Nanobody design against the DUF4279 domain-containing protein of Chitinophaga caseinilytica

Target sequence: MDKVSIALKYSKFSDSIEDISNELVLVPTDSNVKGERYSLKSHDGRIEKQYQYNYWEYRFVIETDVWIQTIANSFVDEVVEPRKEQLKRIASNGQLEFFISAELYGMANPGFHFEKETIALLAYIGAEIDIDLYNFTAKG

Starting nanobody, numbered sequentially like the target: QVQLQESGGGLVQAGGSLRLSCVASGRNASKYNMVWFRQAPGKERKFVAAILGDKTRYAESVKGRFTISRDNAKNTVHLQMNSLKPEDTAVYYCHSQSPLELAGYWGKGTQVTVSS

Folding the sequences together gives this model.
């Protein structure tokens, strides 16, 4: 089964995470607050860092035989389109991306198709598209 | 399909406590991110608390006073509300978020009224 990740990602904004969540009526699946400290472990000890910007993400990871296009279309229709005015408002104050990632283990390399309505919607909102593909189908 | 039913609302004095429940029927709710929203009269719905797998999140206005929890055996999510204030007066809605049903589901709501 392929592993598909699909998300709205919004970053480098000054409003609070809670304000974004309320604007969109969506609880983020992950978020970072600018200036908050966090620790990373290394083999030599702990490294402390700070988040450099606010980050808000509504992301799903799905293991599926369903075509990635079907999942992407459903996300646009159910998450993005109903919120287009709210997304347009916030996109002017940060960086907004429609994100797709796939780890491909199936027999076929899927194509991607963006209908003109989807392209127009994302352009209206001011969102960018980011696609990461990892092909693992050639296994010996 | 998931159906959500809230219960446990009512009238309480400021400083009091209430425990809300949201029972999910149909699919196993443990696969769902479960969220409480509230809506005061004439206001927009606002986030209150969420349980995302094993993680919890709270609106700033309720942090330290409210606790969300899940009982997977009973397909139920709870919101323990302590130190209630008149500003907590609202209809409280249970909402599910799922990768398989991206629009999610809403309950009908339960009224919470906090008198001063």
């Amino acid at each position: 089964m392929d592993k598909v990740s699909i998300a709205l990602k919004y970053s480098k904004f000054s409003d609070s995470i809670e304000d974004i969540s309320n604007e969109l009526v969506l609880v983020p699946t992950d978020s970072n607050v600018k200036g908050e400290r966090y620790s990373l472990k290394s083999h030599d000890g702990r490294i402390e860092k700070q988040y450099q910007y606010n980050y808000w993400e509504y992301r799903f990871v799905i293991e599926t035989d369903v075509w990635i296009q079907t999942i992407a279309n459903s996300f646009v229709d159910e998450v993005v389109e109903p919120r287009k005015e709210q997304l347009k408002r916030i996109a002017s104050n940060g960086q907004l991306e429609f994100f797709i990632s796939a780890e491909l283990y199936g027999m076929a390399n899927p194509g991607f198709h963006f209908e003109k309505e989807t392209i127009a919607l994302l352009a209206y909102i001011g969102a960018e598209i980011d696609i990461d593909l990892y092909n693992f189908t050639a296994k010996g | 399909q998931v159906q959500l039913q809230e219960s446990g609302g009512g009238l309480v004095q400021a400083g009091g406590s209430l425990r809300l429940s949201c029972v999910a029927s149909g699919r196993n709710a443990s696969k769902y991110n479960m969220v409480w929203f509230r809506q005061a009269p004439g206001k927009e719905r606002k986030f209150v608390a969420a349980i995302l797998g094993d993680k919890t999140r709270y609106a700033e206005s309720v942090k330290g006073r409210f606790t969300i929890s899940r009982d997977n055996a009973k397909n139920t999510v709870h919101l323990q509300m302590n130190s209630l204030k008149p500003e907590d007066t609202a209809v409280y809605y249970c909402h599910s978020q799922s990768p398989l049903e991206l629009a999610g589901y809403w309950g009908k709501g339960t009224q919470v009224t906090v008198s001063s």

All structures here are computed, and each change in binding reflects how a model rates the predicted interface, not a measurement.

Candidate 1 makes the replacement A59S in the nanobody's CDR2, which is predicted to be tolerated, with essentially no change. Serine, like alanine, only grazes target E18, and its hydroxyl forms no hydrogen bond here. The starting design remains the template, the best design so far and the base for further replacements.

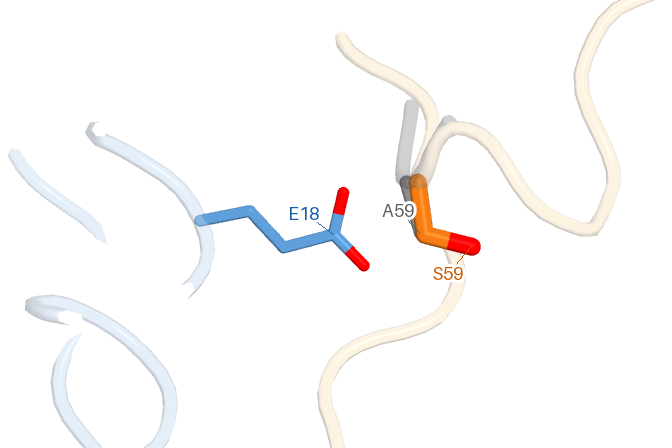
A59S beside target E18, with the old side chain in gray, the new one in orange and target residues in blue. Throughout, dashed lines are the polar contacts of just the one model drawn; a bond that most other predictions lack is treated as absent in the text.

Candidate 2, S98A in CDR3, is predicted to be damaging. The serine only brushes target F60, yet without its hydroxyl the model cannot place the nanobody confidently. So light a contact does not explain the loss, and the serine is kept.

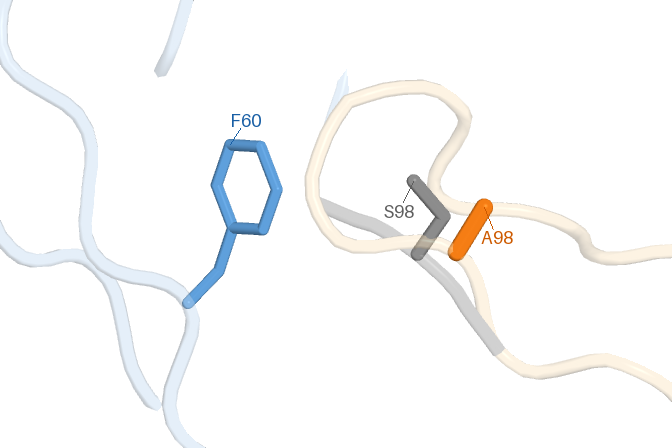
S98A beside target F60.

Candidate 3 carries L102A in CDR3, and the predicted effect is severely damaging. The leucine rests against target F60, S74, F75 and E78, where a strand meets a helix, and its backbone hydrogen-bonds to E78. Alanine yields no reliable complex, probably because a methyl group cannot fill this partly aromatic patch. The leucine stays.

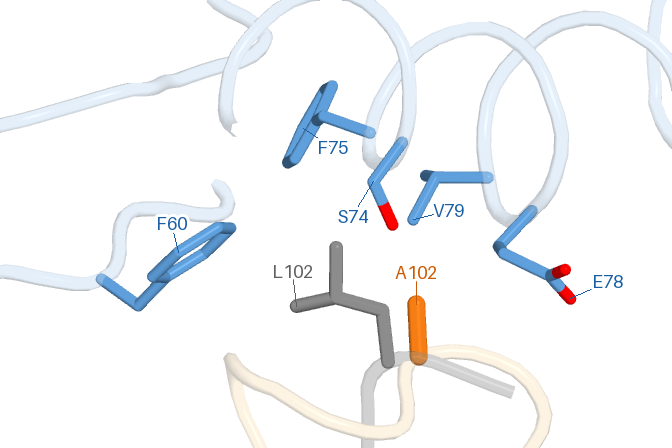
L102A with target F60, S74, F75, E78 and V79.

In candidate 4, the CDR3 replacement A103G is predicted to be strongly advantageous. Both residues make a backbone hydrogen bond to target E78, so the differences lie nearby. Nanobody Q97 now lies against target V27, and the backbone of L102 bonds to target Y58, although nanobody E101 also comes close to the like charge of E78. Glycine's flexibility may let this version of the loop settle better. This candidate becomes the template.

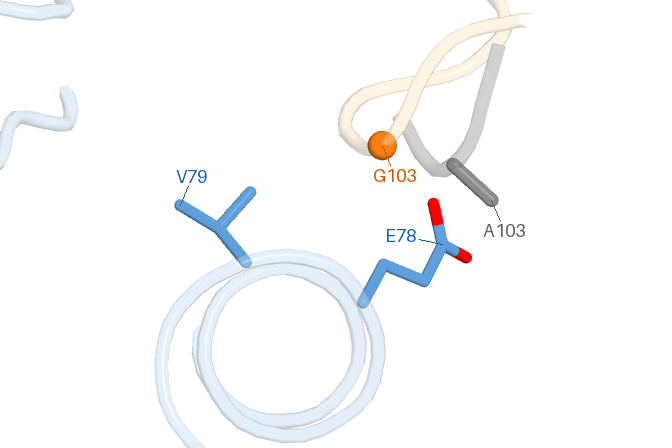
A103G with target E78 and V79.

Candidate 5 combines A59S with G104E in CDR3, a pair predicted to be advantageous. Where glycine had no stable contact, E104 forms a salt bridge with target R83, and S59 now hydrogen-bonds to target E18. Nanobody E101 is no longer close to E78, while P99 loosens its contact with target F60 and L102 loses its bond to Y58. The salt bridge is an appealing explanation, since A59S alone changed little earlier, but the serine behaves differently here and may contribute. Both replacements enter the template.

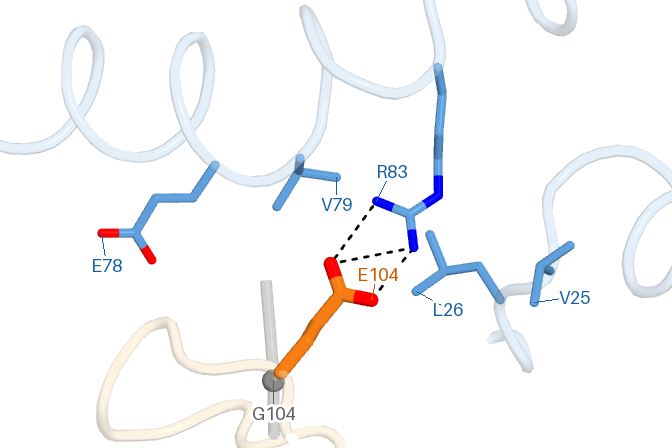
G104E with target V25, L26, E78, V79 and R83.

Candidate 6 brings together S59R, Q97F and L102Y and is predicted to be highly damaging. The arginine loses serine's bond to target E18, and the nanobody binds in a different orientation. Q97 had hydrogen-bonded to the backbone of target V27 and leaned on V27 and Y58. Phenylalanine cannot make that bond and instead occupies target F60, I62, I71 and S74, overlapping the former site of L102, while Y102 moves to target T29. The aromatic ring may draw the nanobody out of register, but no single replacement can be blamed. None is kept.

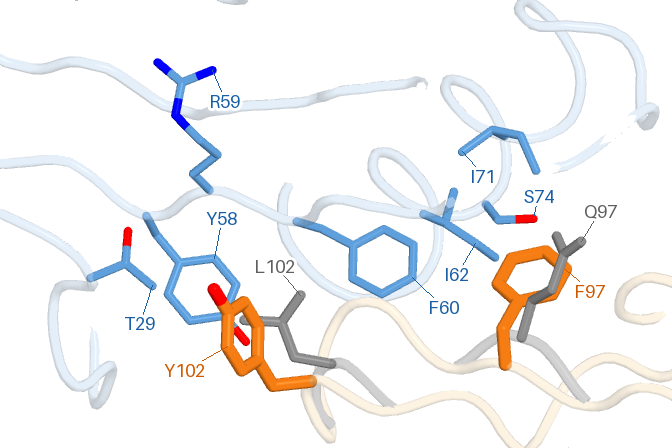
Q97F and L102Y, with the old nanobody laid onto the new pose, among target T29, Y58, F60, I62, I71 and S74.

For candidate 7, N33L in CDR1, the prediction is again severely damaging. The asparagine makes only glancing contact with target T29, and leucine leaves the binding mode uncertain. A small polar residue may suit this edge of the interface or support the loop, but the contacts do not settle the cause. The template is unchanged.

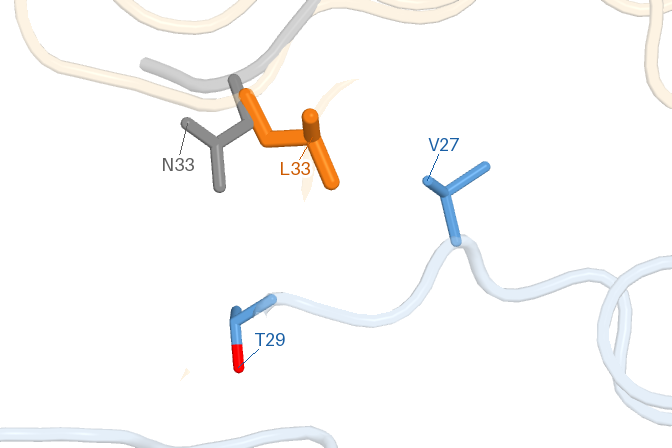
N33L, laid onto the template's pose, near target V27 and T29.

Candidate 8 pairs S59I with L102Y, which is predicted to be very damaging. No dependable pose emerges. Isoleucine cannot replace serine's hydrogen bond to target E18, and tyrosine may be too long and rigid for leucine's place against target F60, S74 and F75. Either could be responsible, and both are dropped.

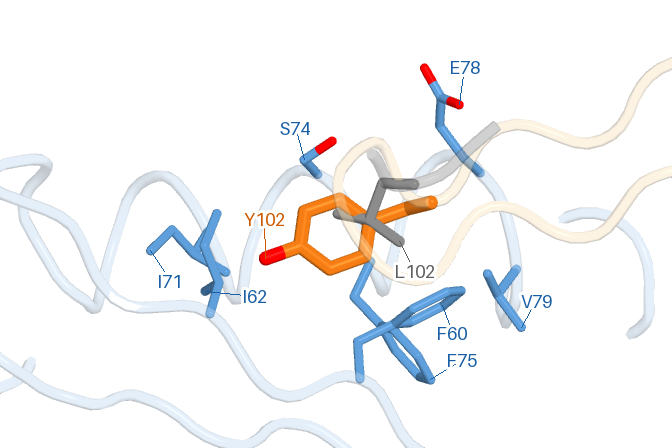
L102Y with target F60, I62, I71, S74, F75, E78 and V79.

Candidate 9 reverses a CDR3 charge with E101K and is predicted to be strongly damaging. Both side chains merely skim target F60, and the backbone of nanobody G103 even regains a bond to target E78. Lysine might seem suited to the neighborhood of that acidic residue, but it forms no salt bridge. The contacts leave the loss unexplained, and E101 stays.

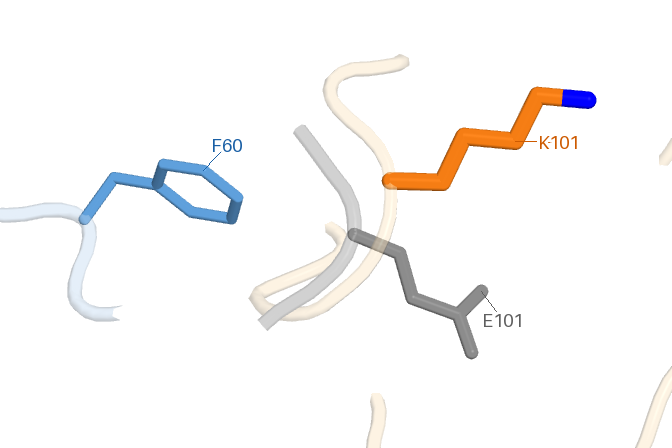
E101K beside target F60.

In candidate 10, R57T and S59N in CDR2 join S98F, with a heavily damaging predicted result. In the template, R57 runs lightly along target P28 through S31, S59 bonds to target E18, and S98 brushes target Y58 and F60. The variant cannot be positioned with confidence. Lost reach at 57, altered bonding geometry at 59 and crowding at 98 are all plausible causes, and the set is discarded.

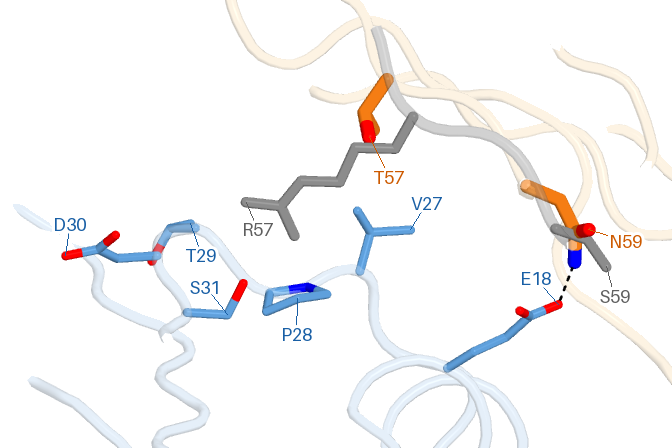
R57T and S59N with target E18 and V27 through S31.

Candidate 11 introduces Y32D in CDR1, L52Q in CDR2 and the reversion G103A, together predicted to be advantageous. L52 lay against target V27, whereas Q52 hydrogen-bonds to the backbone of target P28, and nanobody R57 now rests on that proline. Positions 32 and 103 have no lasting target contact before or after. An amide pairing with exposed backbone is the most visible gain, though it is not tested alone. Glycine at 103 is evidently not essential in this setting. All three replacements pass into the template.

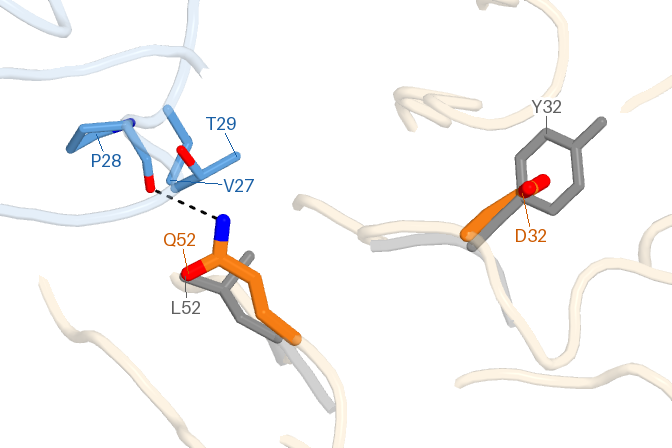
L52Q and Y32D with target V27, P28 and T29.

Candidate 12 rewrites CDR3 with P99G, L100Q and L102R, and is predicted to be severely damaging. P99 and L100 lightly touched target F60, with L100 also reaching I62, while L102 sat against target F60, S74, F75 and E78. The model finds no convincing arrangement for the variant. The replacements probably loosen the loop and present polar groups to a largely hydrophobic surface, although their effects cannot be separated. The template stands.

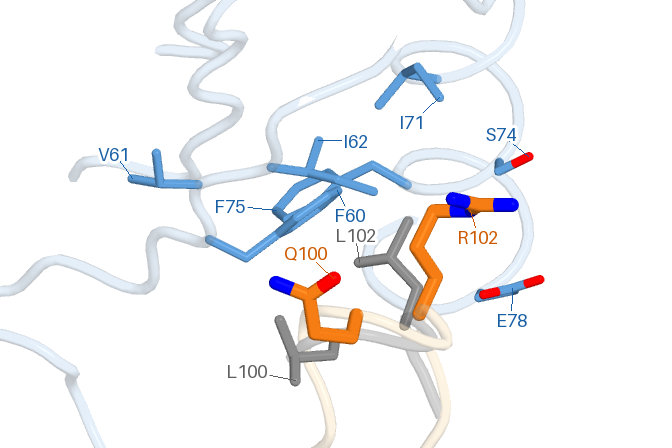
L102R and L100Q with target F60, V61, I62, I71, S74, F75 and E78.

Candidate 13, R57A with E104N, is predicted to be highly damaging. R57 lay on target P28 and hydrogen-bonded to S31, while E104 paired with target R83. Alanine lacks the reach and asparagine the charge to preserve those interactions, which may be why no trustworthy complex results. Neither is adopted.

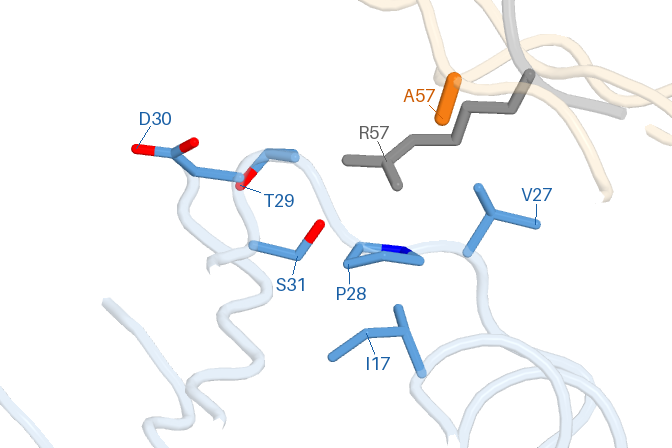
R57A with target I17 and V27 through S31.

Candidate 14 makes V35A in CDR1 along with E104A, and the predicted outcome is strongly damaging. Shortening the valine leaves only faint contact with target V27, and A104 loses the salt bridge to target R83. Nanobody R57 also slips off target P28. Hydrophobic contact and charge pairing weaken together, so their shares are unknown. Both original residues are retained.

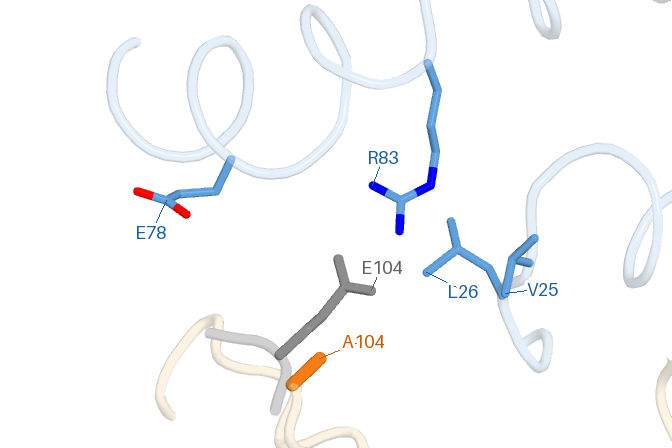
E104A with target V25, L26, E78 and R83.

Candidate 15 combines Q52L, R57Y and Q97F and is predicted to be very damaging. The hydrogen bonds from these positions to target P28, S31 and V27, respectively, disappear as the nanobody shifts to another pose. L52 and Y57 both land on target T70, and F97 takes up target F60, I62, I71 and S74, as in candidate 6. The repeat suggests that phenylalanine favors this competing site, though Q97F is never tried alone. The template is kept.

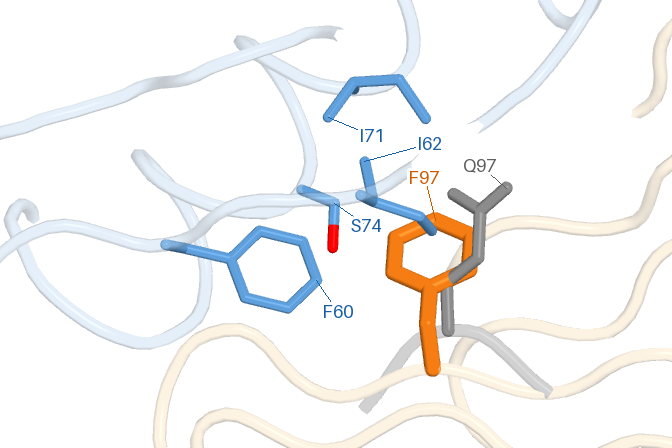
Q97F, with the old nanobody laid onto the new pose, against target F60, I62, I71 and S74.

The best design overall is candidate 11, which differs from the start by Y32D, L52Q, A59S and G104E. Its interface is confidently modelled, and its predicted binding is much better than the starting nanobody's.

Final sequence: QVQLQESGGGLVQAGGSLRLSCVASGRNASKDNMVWFRQAPGKERKFVAAIQGDKTRYSESVKGRFTISRDNAKNTVHLQMNSLKPEDTAVYYCHSQSPLELAEYWGKGTQVTVSS

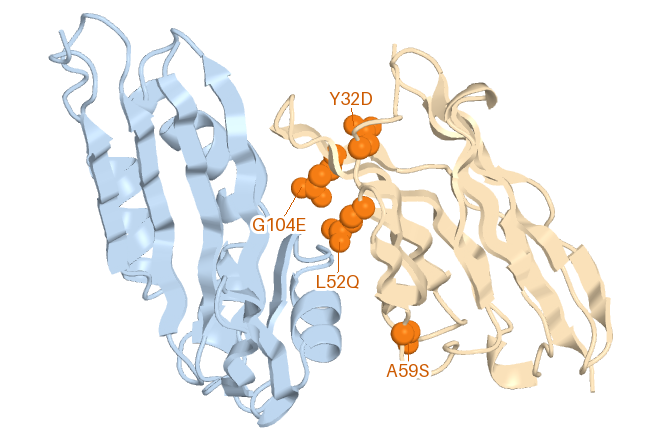
The final complex, with the target in pale blue, the nanobody in pale orange and side chains that differ from the start as orange spheres.

The predictions favor a binder that covers two hydrophobic areas of this target. Target V25 and V27 are met by the nonpolar nanobody residues V35, F37, F47, A50 and W106. The patch around target F60, S74 and F75 suits a leucine at 102: alanine alone is predicted to be damaging there, as is every combination containing tyrosine or arginine.

Around these areas, the predictions favor polar side chains of the right reach. Nanobody Q97, Q52 and K55 bond to the target backbone at V27, P28 and T29, respectively. R57 reaches target S31, a small S59 bonds to target E18, and an acidic E104 pairs with target R83, though most of these roles are inferred from grouped replacements or contacts alone. The models argue against exchanging these polar residues for bulky hydrophobic ones, particularly phenylalanine at 97, and against stripping the nonpolar residues from the CDR3 tip. They also favor keeping nanobody N33, S98 and E101, where single replacements are predicted to be damaging despite little direct contact with the target.